Q: The target is a glyoxalase, with this sequence: MTQKIRSLRPFIGAKDYAVSRSFYRAFGFTEIVLSSAMSLFTLGGVSFYLQDAYVADWVDNTMLFLEVEDVEQYWQELTALDLPGRFSGVKLVPIREEVWGREGFVHDPAGVLWHIGEFNQG

The starting design is a 66-residue minibinder: MRVRVDVDPEDGYLLIIIIFTDDDGREYVQSVVAAVSSSVSDELLRAFIERLKEQALERVEWKRRQ

Computed backbone of the complex, before any changes:
């Protein structure tokens, strides 16, 4: 394989597409609307597609992991947004210690699981 | 239950496929898309993947009880 990969963009579904769009904007992603049923969300060098489609198995069988530089500071900023109070179904699971680092969990309005973590200095 | 882990590095991402096969031969799959810095040591990355396997198993066991 000699071609360089340019990006990897997962597809994420939504139960209520408008709610998920609002959630990811509040979460800190910039939205680029592609159609009435799909948007590109980007934050830094990370991107994903949000689509107006829901299949429970897609949610149940997928996890995402976002490495951040300072998970404690990131979590403080995220918690201050009160996403669970603003979006039905959203859950934040506080940072826990792991052998590799620290991570917290975010469940989006459709139940999609995001890990947000920081690796130990090794 | 048997566990297989495939890790495919993709320019600033890891695609991690975790496959569980139960005693009846039924397969359960968990996919992880991880944005991970290339500076993370092999030791830390292995520990991370081991924890992902445990977390994925918890999700599979929960799902089987549904």
């Amino acid at each position: 394989m000699t071609q360089k990969i340019r990006s990897l963009r997962p597809f994420i579904g939504a139960k209520d597409y408008a709610v998920s769009r609002s959630f990811y904007r509040a979460f800190g992603f910039t939205e680029i609307v592609l159609s009435s049923a799909m948007s590109l969300f980007t934050l830094g060098g990370v991107s994903f597609y949000l689509q107006d489609a829901y299949v429970a198995d897609w949610v149940d069988n997928t996890m995402l992991f976002l490495e951040v530089e300072d998970v404690e500071q990131y979590w403080q900023e995220l918690t201050a947004l009160d996403l669970p109070g603003r979006f039905s179904g959203v859950k934040l699971v506080p940072i826990r210690e792991e052998v590799w680092g620290r991570e917290g969990f975010v469940h989006d309005p459709a139940g999609v699981l995001w890990h947000i973590g920081e690796f130990n200095q090794g | 239950m048997r566990v297989r882990v495939d890790v495919d590095p993709e320019d600033g991402y890891l695609l991690i496929i975790i496959i569980f096969t139960d005693d009846d031969g039924r397969e359960y799959v968990q996919s992880v898309v991880a944005a991970v810095s290339s500076s993370v040591s092999d030791e830390l990355l292995r520990a991370f993947i081991e924890r992902l396997k445990e977390q994925a198993l918890e999700r599979v066991e929960w799902k089987r009880r549904q």

How does it sit on the target?

A: The structures and binding changes described here are computational predictions, not observations. The binder's third strand pairs with the target through backbone hydrogen bonds, from binder Ser31, Val33 and Ala35 to target Asn61, Met63, Phe65 and Glu67. Alongside it, the binder's helix runs from target Trp100 and Phe119 toward target Asp60. This design is the current lead, and each mutation is made on whichever design leads at the time.

Q: Binder Arg51, in the helix, lies against target Trp100 and forms a salt bridge with Glu98, though close to the like-charged Arg96. What's methionine in place of Arg51 likely to do to binding?

A: Likely diminish it. No reliable bound arrangement emerges, but losing the salt bridge may cost more than relieving the repulsion gains.

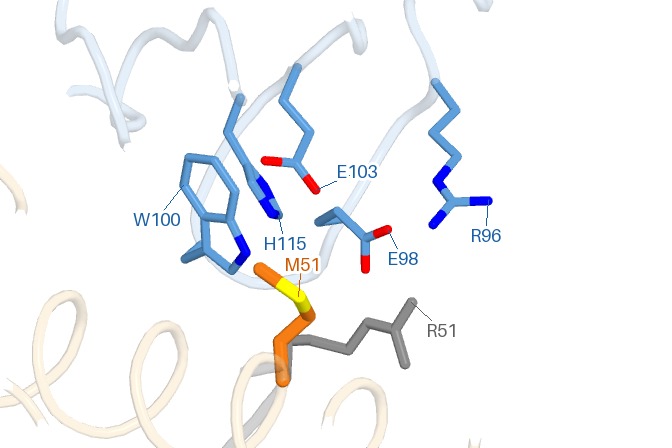
Methionine (orange) in place of Arg51 (gray), with target Arg96, Glu98 and Trp100 in blue. The close-ups each come from a single predicted structure, whose polar contacts are dashed; some don't hold up in repeat predictions, and the text doesn't count them.

Q: Binder Ala34, in the pairing strand, rests on target Phe65. Does glutamate in place of Ala34 reduce affinity?

A: Yes, predicted affinity falls sharply, and the binder's placement becomes uncertain. Burying a charge against an aromatic ring is probably costly.

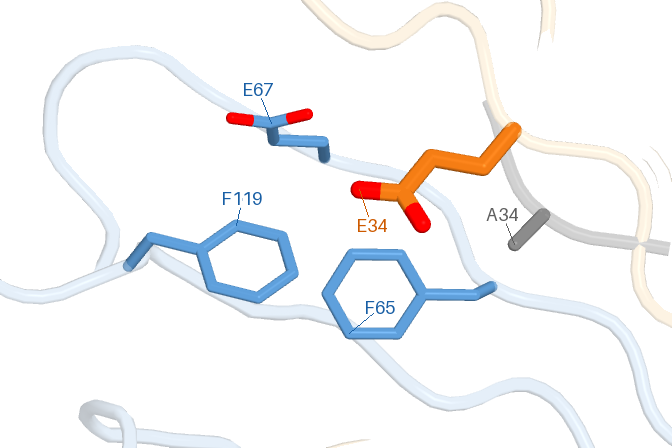
Glutamate in place of Ala34, with target Phe65, Glu67 and Phe119.

Q: Tighter or looser binding with methionine in place of Ala34, at that same Phe65 contact?

A: Looser, the prediction says, with no dependable geometry. Methionine is uncharged, so both results suggest there is room for only a small side chain.

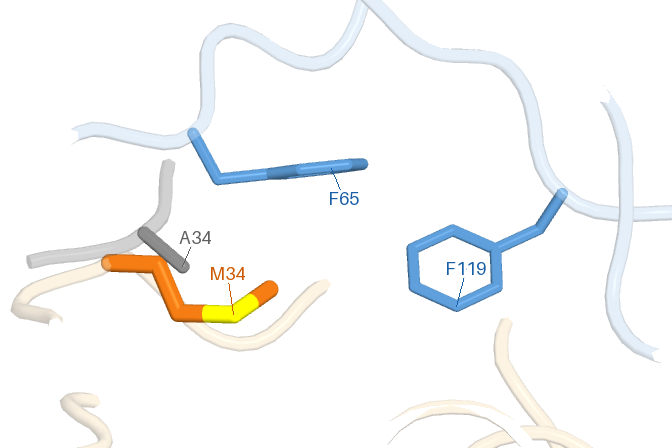
Methionine in place of Ala34, with target Phe65 and Phe119.

Q: Binder Leu44, in the helix, touches target Trp100, Phe119 and Asn120. Suppose I claim that threonine in place of Leu44 beats the current lead. Agree or disagree?

A: Disagree; it is predicted to bind worse. Its contacts are unresolved, but a shorter, more polar side chain probably covers those aromatic rings poorly.

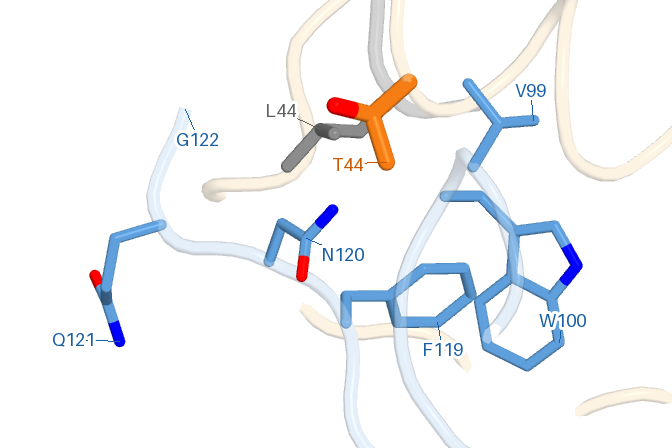
Threonine in place of Leu44, with target Trp100, Phe119 and Asn120.

Q: Binder Val36 ends the pairing strand, against target Phe65 and Phe119. With leucine in place of Val36, how does the design compare with the current lead?

A: It is expected to bind worse, with no clear placement. Leucine is longer and lacks valine's strand-friendly branching near the backbone, so it may fit less neatly.

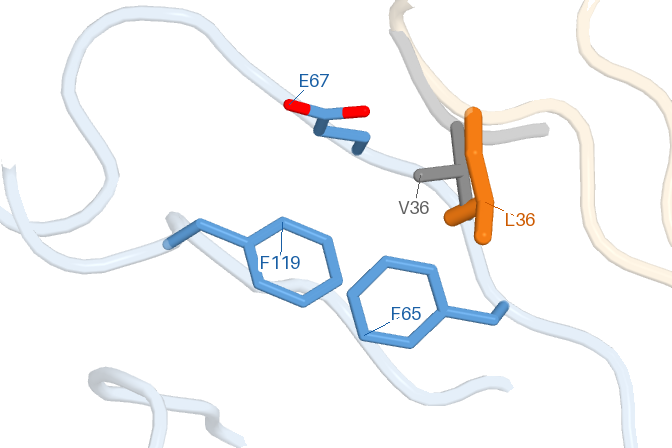
Leucine in place of Val36, with target Phe65, Glu67 and Phe119.

Q: At the strand's other end, binder Gln30 hydrogen-bonds to the backbone of target Asp60 and touches Asn61. What's tyrosine in place of Gln30 likely to do?

A: Likely weaken binding. The complex is uncertain, but a rigid ring may be unable to reproduce the flexible amide's hydrogen bond.

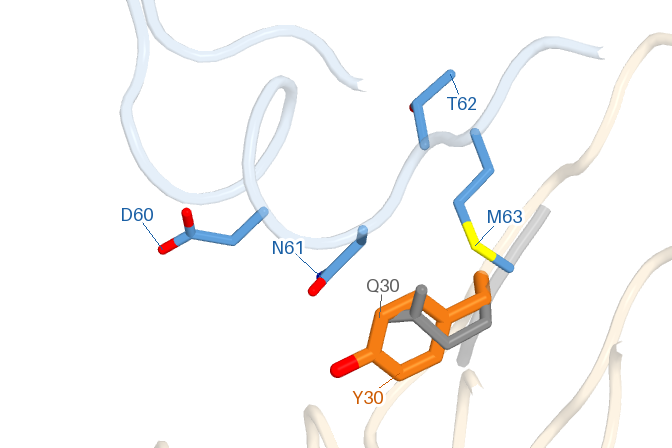
Tyrosine in place of Gln30, with target Asp60 and Asn61.

Q: Binder Phe48, in the helix, nestles among target Phe65, Trp100 and Phe119. Does asparagine in place of Phe48 reduce affinity?

A: Yes, computed affinity drops greatly, and no convincing complex emerges. A small polar amide presumably cannot fill that aromatic cluster.

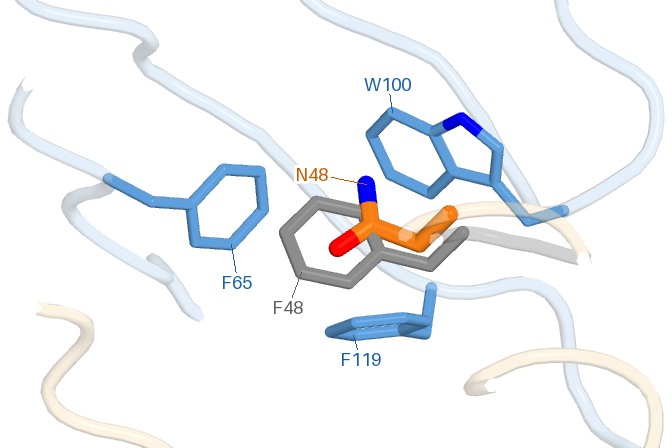
Asparagine in place of Phe48, with target Phe65, Trp100 and Phe119.

Q: Back to binder Leu44, against target Trp100, Phe119 and Asn120. Tighter or looser with alanine in its place?

A: Looser, as modelled, again without trustworthy contacts. Together with threonine, this suggests that leucine's nonpolar reach matters.

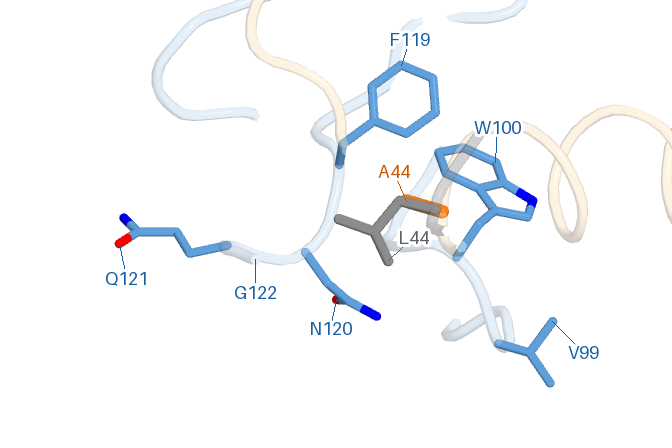
Alanine in place of Leu44, with target Trp100, Phe119 and Asn120.

Q: My claim is that serine in place of Phe48, the binder's ring in that aromatic cluster, improves on the current lead. Agree?

A: Disagree; predicted binding is far worse, with no settled arrangement. Like asparagine, serine probably leaves the target's rings uncovered.

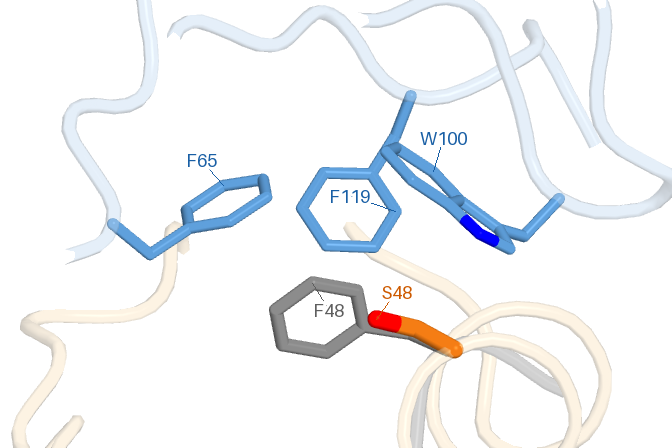
Serine in place of Phe48, with target Phe65, Trp100 and Phe119.

Q: Binder Val40, in the loop before the helix, touches target Phe119. How does methionine in place of Val40 compare with the current lead?

A: It binds far worse in the prediction and cannot be placed reliably. The loop may need a compact side chain here.

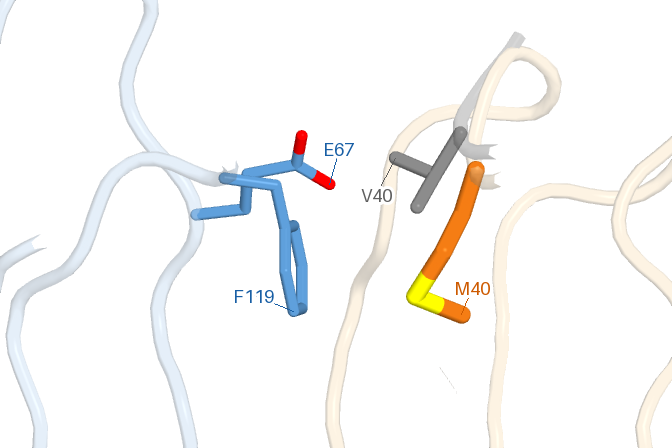
Methionine in place of Val40, with target Glu67 and Phe119.

Q: Binder Ala35 makes only backbone hydrogen bonds, to target Phe65 and Glu67. What's tryptophan in place of Ala35 likely to do?

A: Likely enhance binding, and this design becomes the current lead. Trp35 keeps those bonds and adds contacts with target Pro10, Val46, Leu64 and Trp114, probably covering a nonpolar patch that alanine cannot reach. Elsewhere, binder Tyr13 trades its hydrogen bond to target Gly45 for contact with Ile5, and binder Arg51 is no longer close to target Arg96.

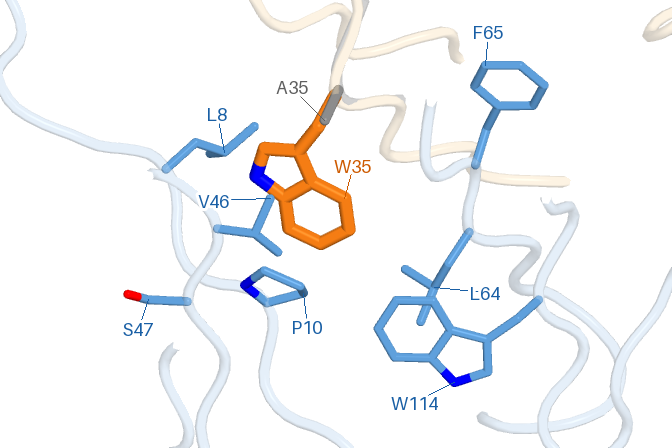
Tryptophan in place of Ala35, with target Pro10, Val46, Leu64 and Trp114.

Q: Binder Leu52, in the helix, only grazes target Met63 and His115. Does tyrosine in place of Leu52 reduce affinity?

A: Yes, by a large predicted margin. The geometry is uncertain, but the bigger ring may crowd the interface or the binder's own core.

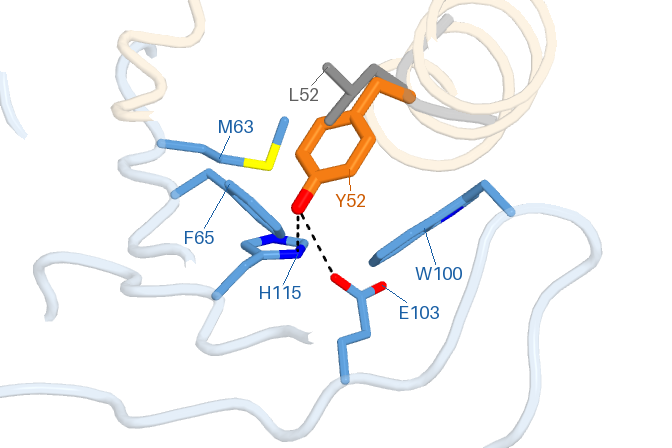
Tyrosine in place of Leu52, with target Met63, Phe65 and His115.

Q: Binder Val32, in the pairing strand, leans on target Met63. Tighter or looser with serine in place of Val32?

A: Much looser, by prediction, with no well-defined complex. Serine likely gives up the nonpolar contact and supports the strand less well.

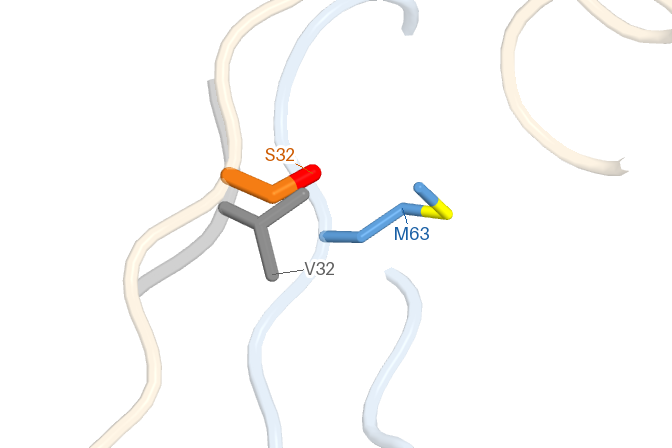
Serine in place of Val32, with target Met63.

Q: Binder Val36 still meets target Phe65 and Phe119. I claim that alanine in its place betters the current lead. Agree or disagree?

A: Disagree; it is computed to bind far worse, and its placement is unclear. Alanine is probably too small, and the leucine result suggests that shape matters too.

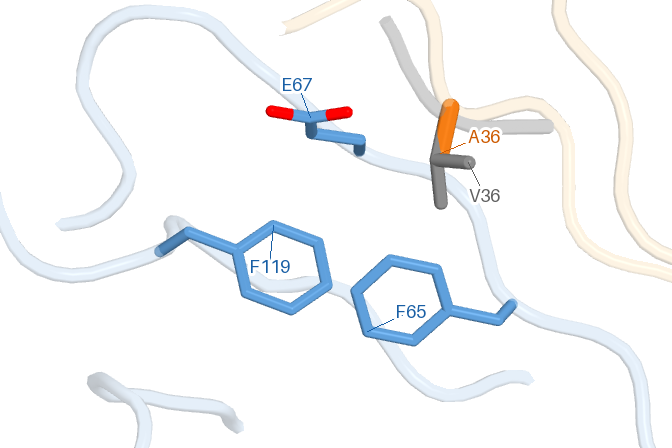
Alanine in place of Val36, with target Phe65, Glu67 and Phe119.

Q: Binder Ala56, in the helix, just brushes target Met63. How does threonine in place of Ala56 compare with the current lead?

A: Modelled binding is far worse. Thr56 makes no lasting target contact. Binder Gln30 shifts its hydrogen bond from target Asp60 to Asn61, binder Arg59 loses its bond to target Thr62, and binder Lys63 loses its salt bridge to target Asp57. The added branch may push this end of the helix out of position.

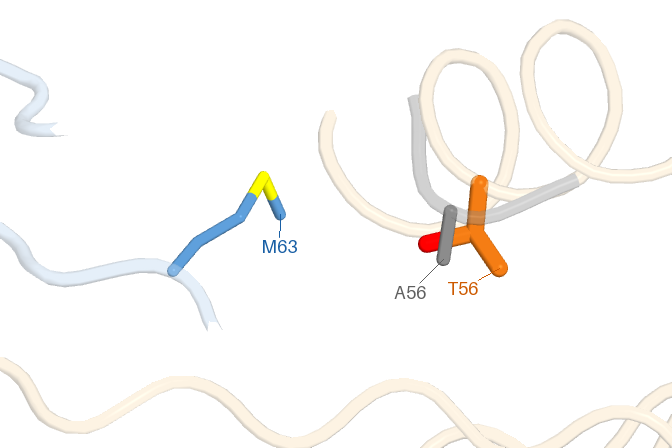
Threonine in place of Ala56, with target Met63.

Q: Binder Ile19, in the second strand, has no consistent contact with the target. What's threonine in place of Ile19 likely to do?

A: Likely strengthen binding, so Thr19 joins Trp35 in the current lead. It also stays off the target. Binder Glu10 now touches target Ile5, and binder Arg51 is near target Arg96 again, but these shifts don't clearly explain the gain.

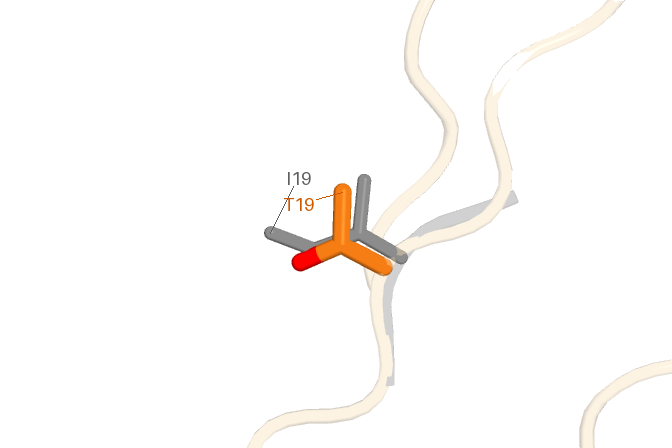
Threonine in place of Ile19, with no target residue close enough to draw.

Q: Binder Pro9, in the first strand, also lacks a stable target contact. Does serine in place of Pro9 reduce affinity?

A: No, it raises predicted affinity, and Ser9 is carried forward too. Serine itself stays off the target. Binder Ser38 gains hydrogen bonds to target Glu67 and binder Ala47 meets target Val99, while binder Leu44 leaves target Phe119. Removing proline's backbone constraint may let the sheet settle differently, though the link is indirect.

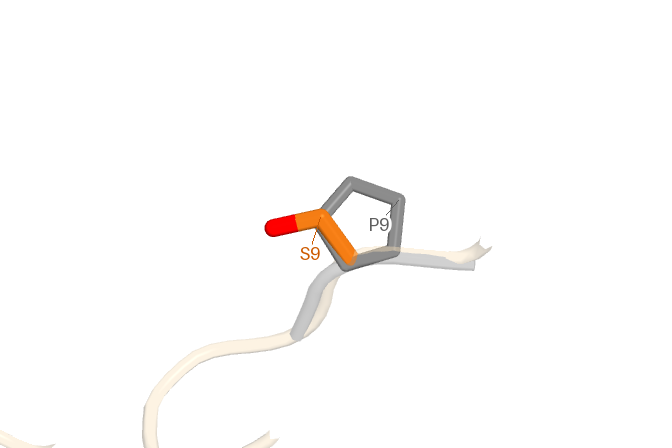
Serine in place of Pro9, with no target residue close enough to draw.

Q: Tighter or looser with tyrosine in place of Val36, the binder's contact with target Phe65 and Phe119?

A: Far looser, in the prediction. Tyr36 touches target Glu67 instead of either ring, and binder Ala47 loses target Val99. Tyrosine seems too large for a space that suits valine better than either alanine or leucine.

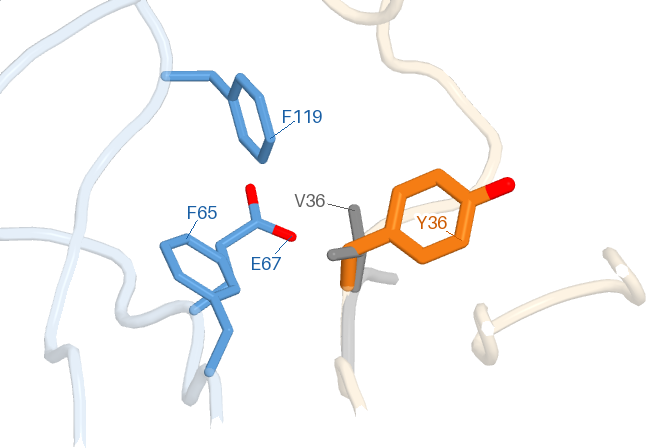
Tyrosine in place of Val36, with target Phe65, Glu67 and Phe119.

Q: Binder Arg59, in the helix, hydrogen-bonds to the backbone of target Val59 and Thr62 and lies against Asp60 and Met63. I claim that isoleucine in place of Arg59 outdoes the current lead. Agree?

A: Disagree; it is expected to bind far worse. Ile59 only skims target Asp60 and Met63. Binder Ser38 and Ala47 lose their target contacts, although binder Leu44 and Leu45 reach target Phe119. Isoleucine's side chain cannot donate arginine's hydrogen bonds, which is probably the main cost.

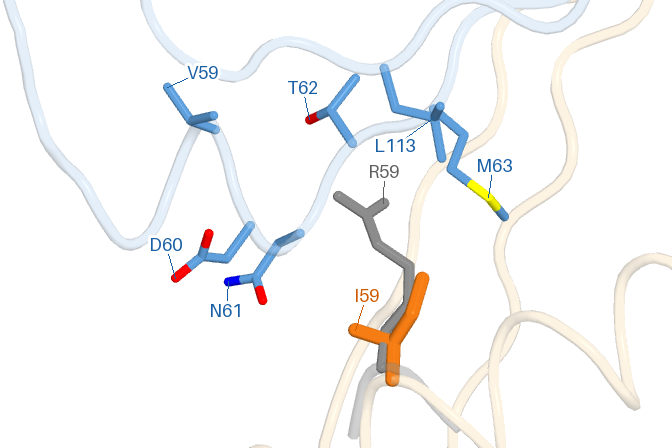
Isoleucine in place of Arg59, with target Val59, Asp60, Thr62 and Met63.

Q: Which design ranks best overall?

A: The one with tryptophan in place of Ala35, threonine in place of Ile19 and serine in place of Pro9, predicted to bind far better than the start and with a confidently modelled interface. Its sequence is: MRVRVDVDSEDGYLLIIITFTDDDGREYVQSVVAWVSSSVSDELLRAFIERLKEQALERVEWKRRQ

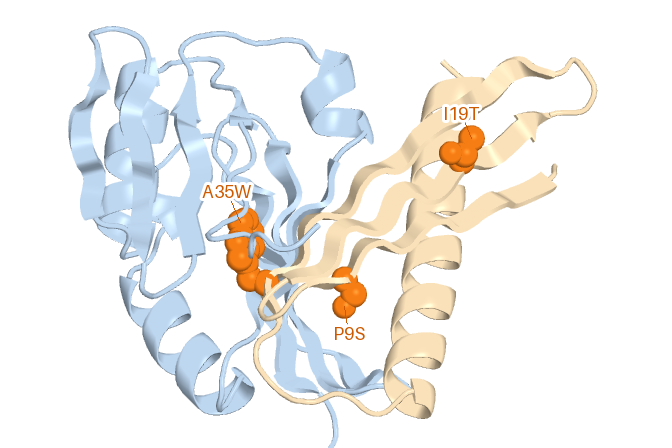
The whole final complex, with the target pale blue, the binder pale orange and the side chains that differ from the start as orange spheres.

Q: What does this target want from a binder?

A: The predictions favor a strand that pairs with the target's backbone from Asn61 to Glu67 and carries nonpolar side chains of the right size. On the binder, that means valine at 32 and 36, a small alanine at 34, and a large aromatic at 35 to cover the patch around target Leu64 and Trp114.

Around the target's aromatic cluster of Phe65, Trp100 and Phe119, they favor the binder's compact Val40, longer Leu44 and aromatic Phe48. At the edges they favor polar partners: binder Arg51 for target Glu98, and binder Gln30 and Arg59 for the target's backbone. Binder Ser9 and Thr19 appear to help indirectly.

They disfavor small or polar replacements at the nonpolar contacts, charge at binder position 34, loss of the edge hydrogen bonds or salt bridge, and extra bulk at binder positions 34, 36, 40, 52 and 56. A residue that makes little contact with the target does not necessarily have room to grow.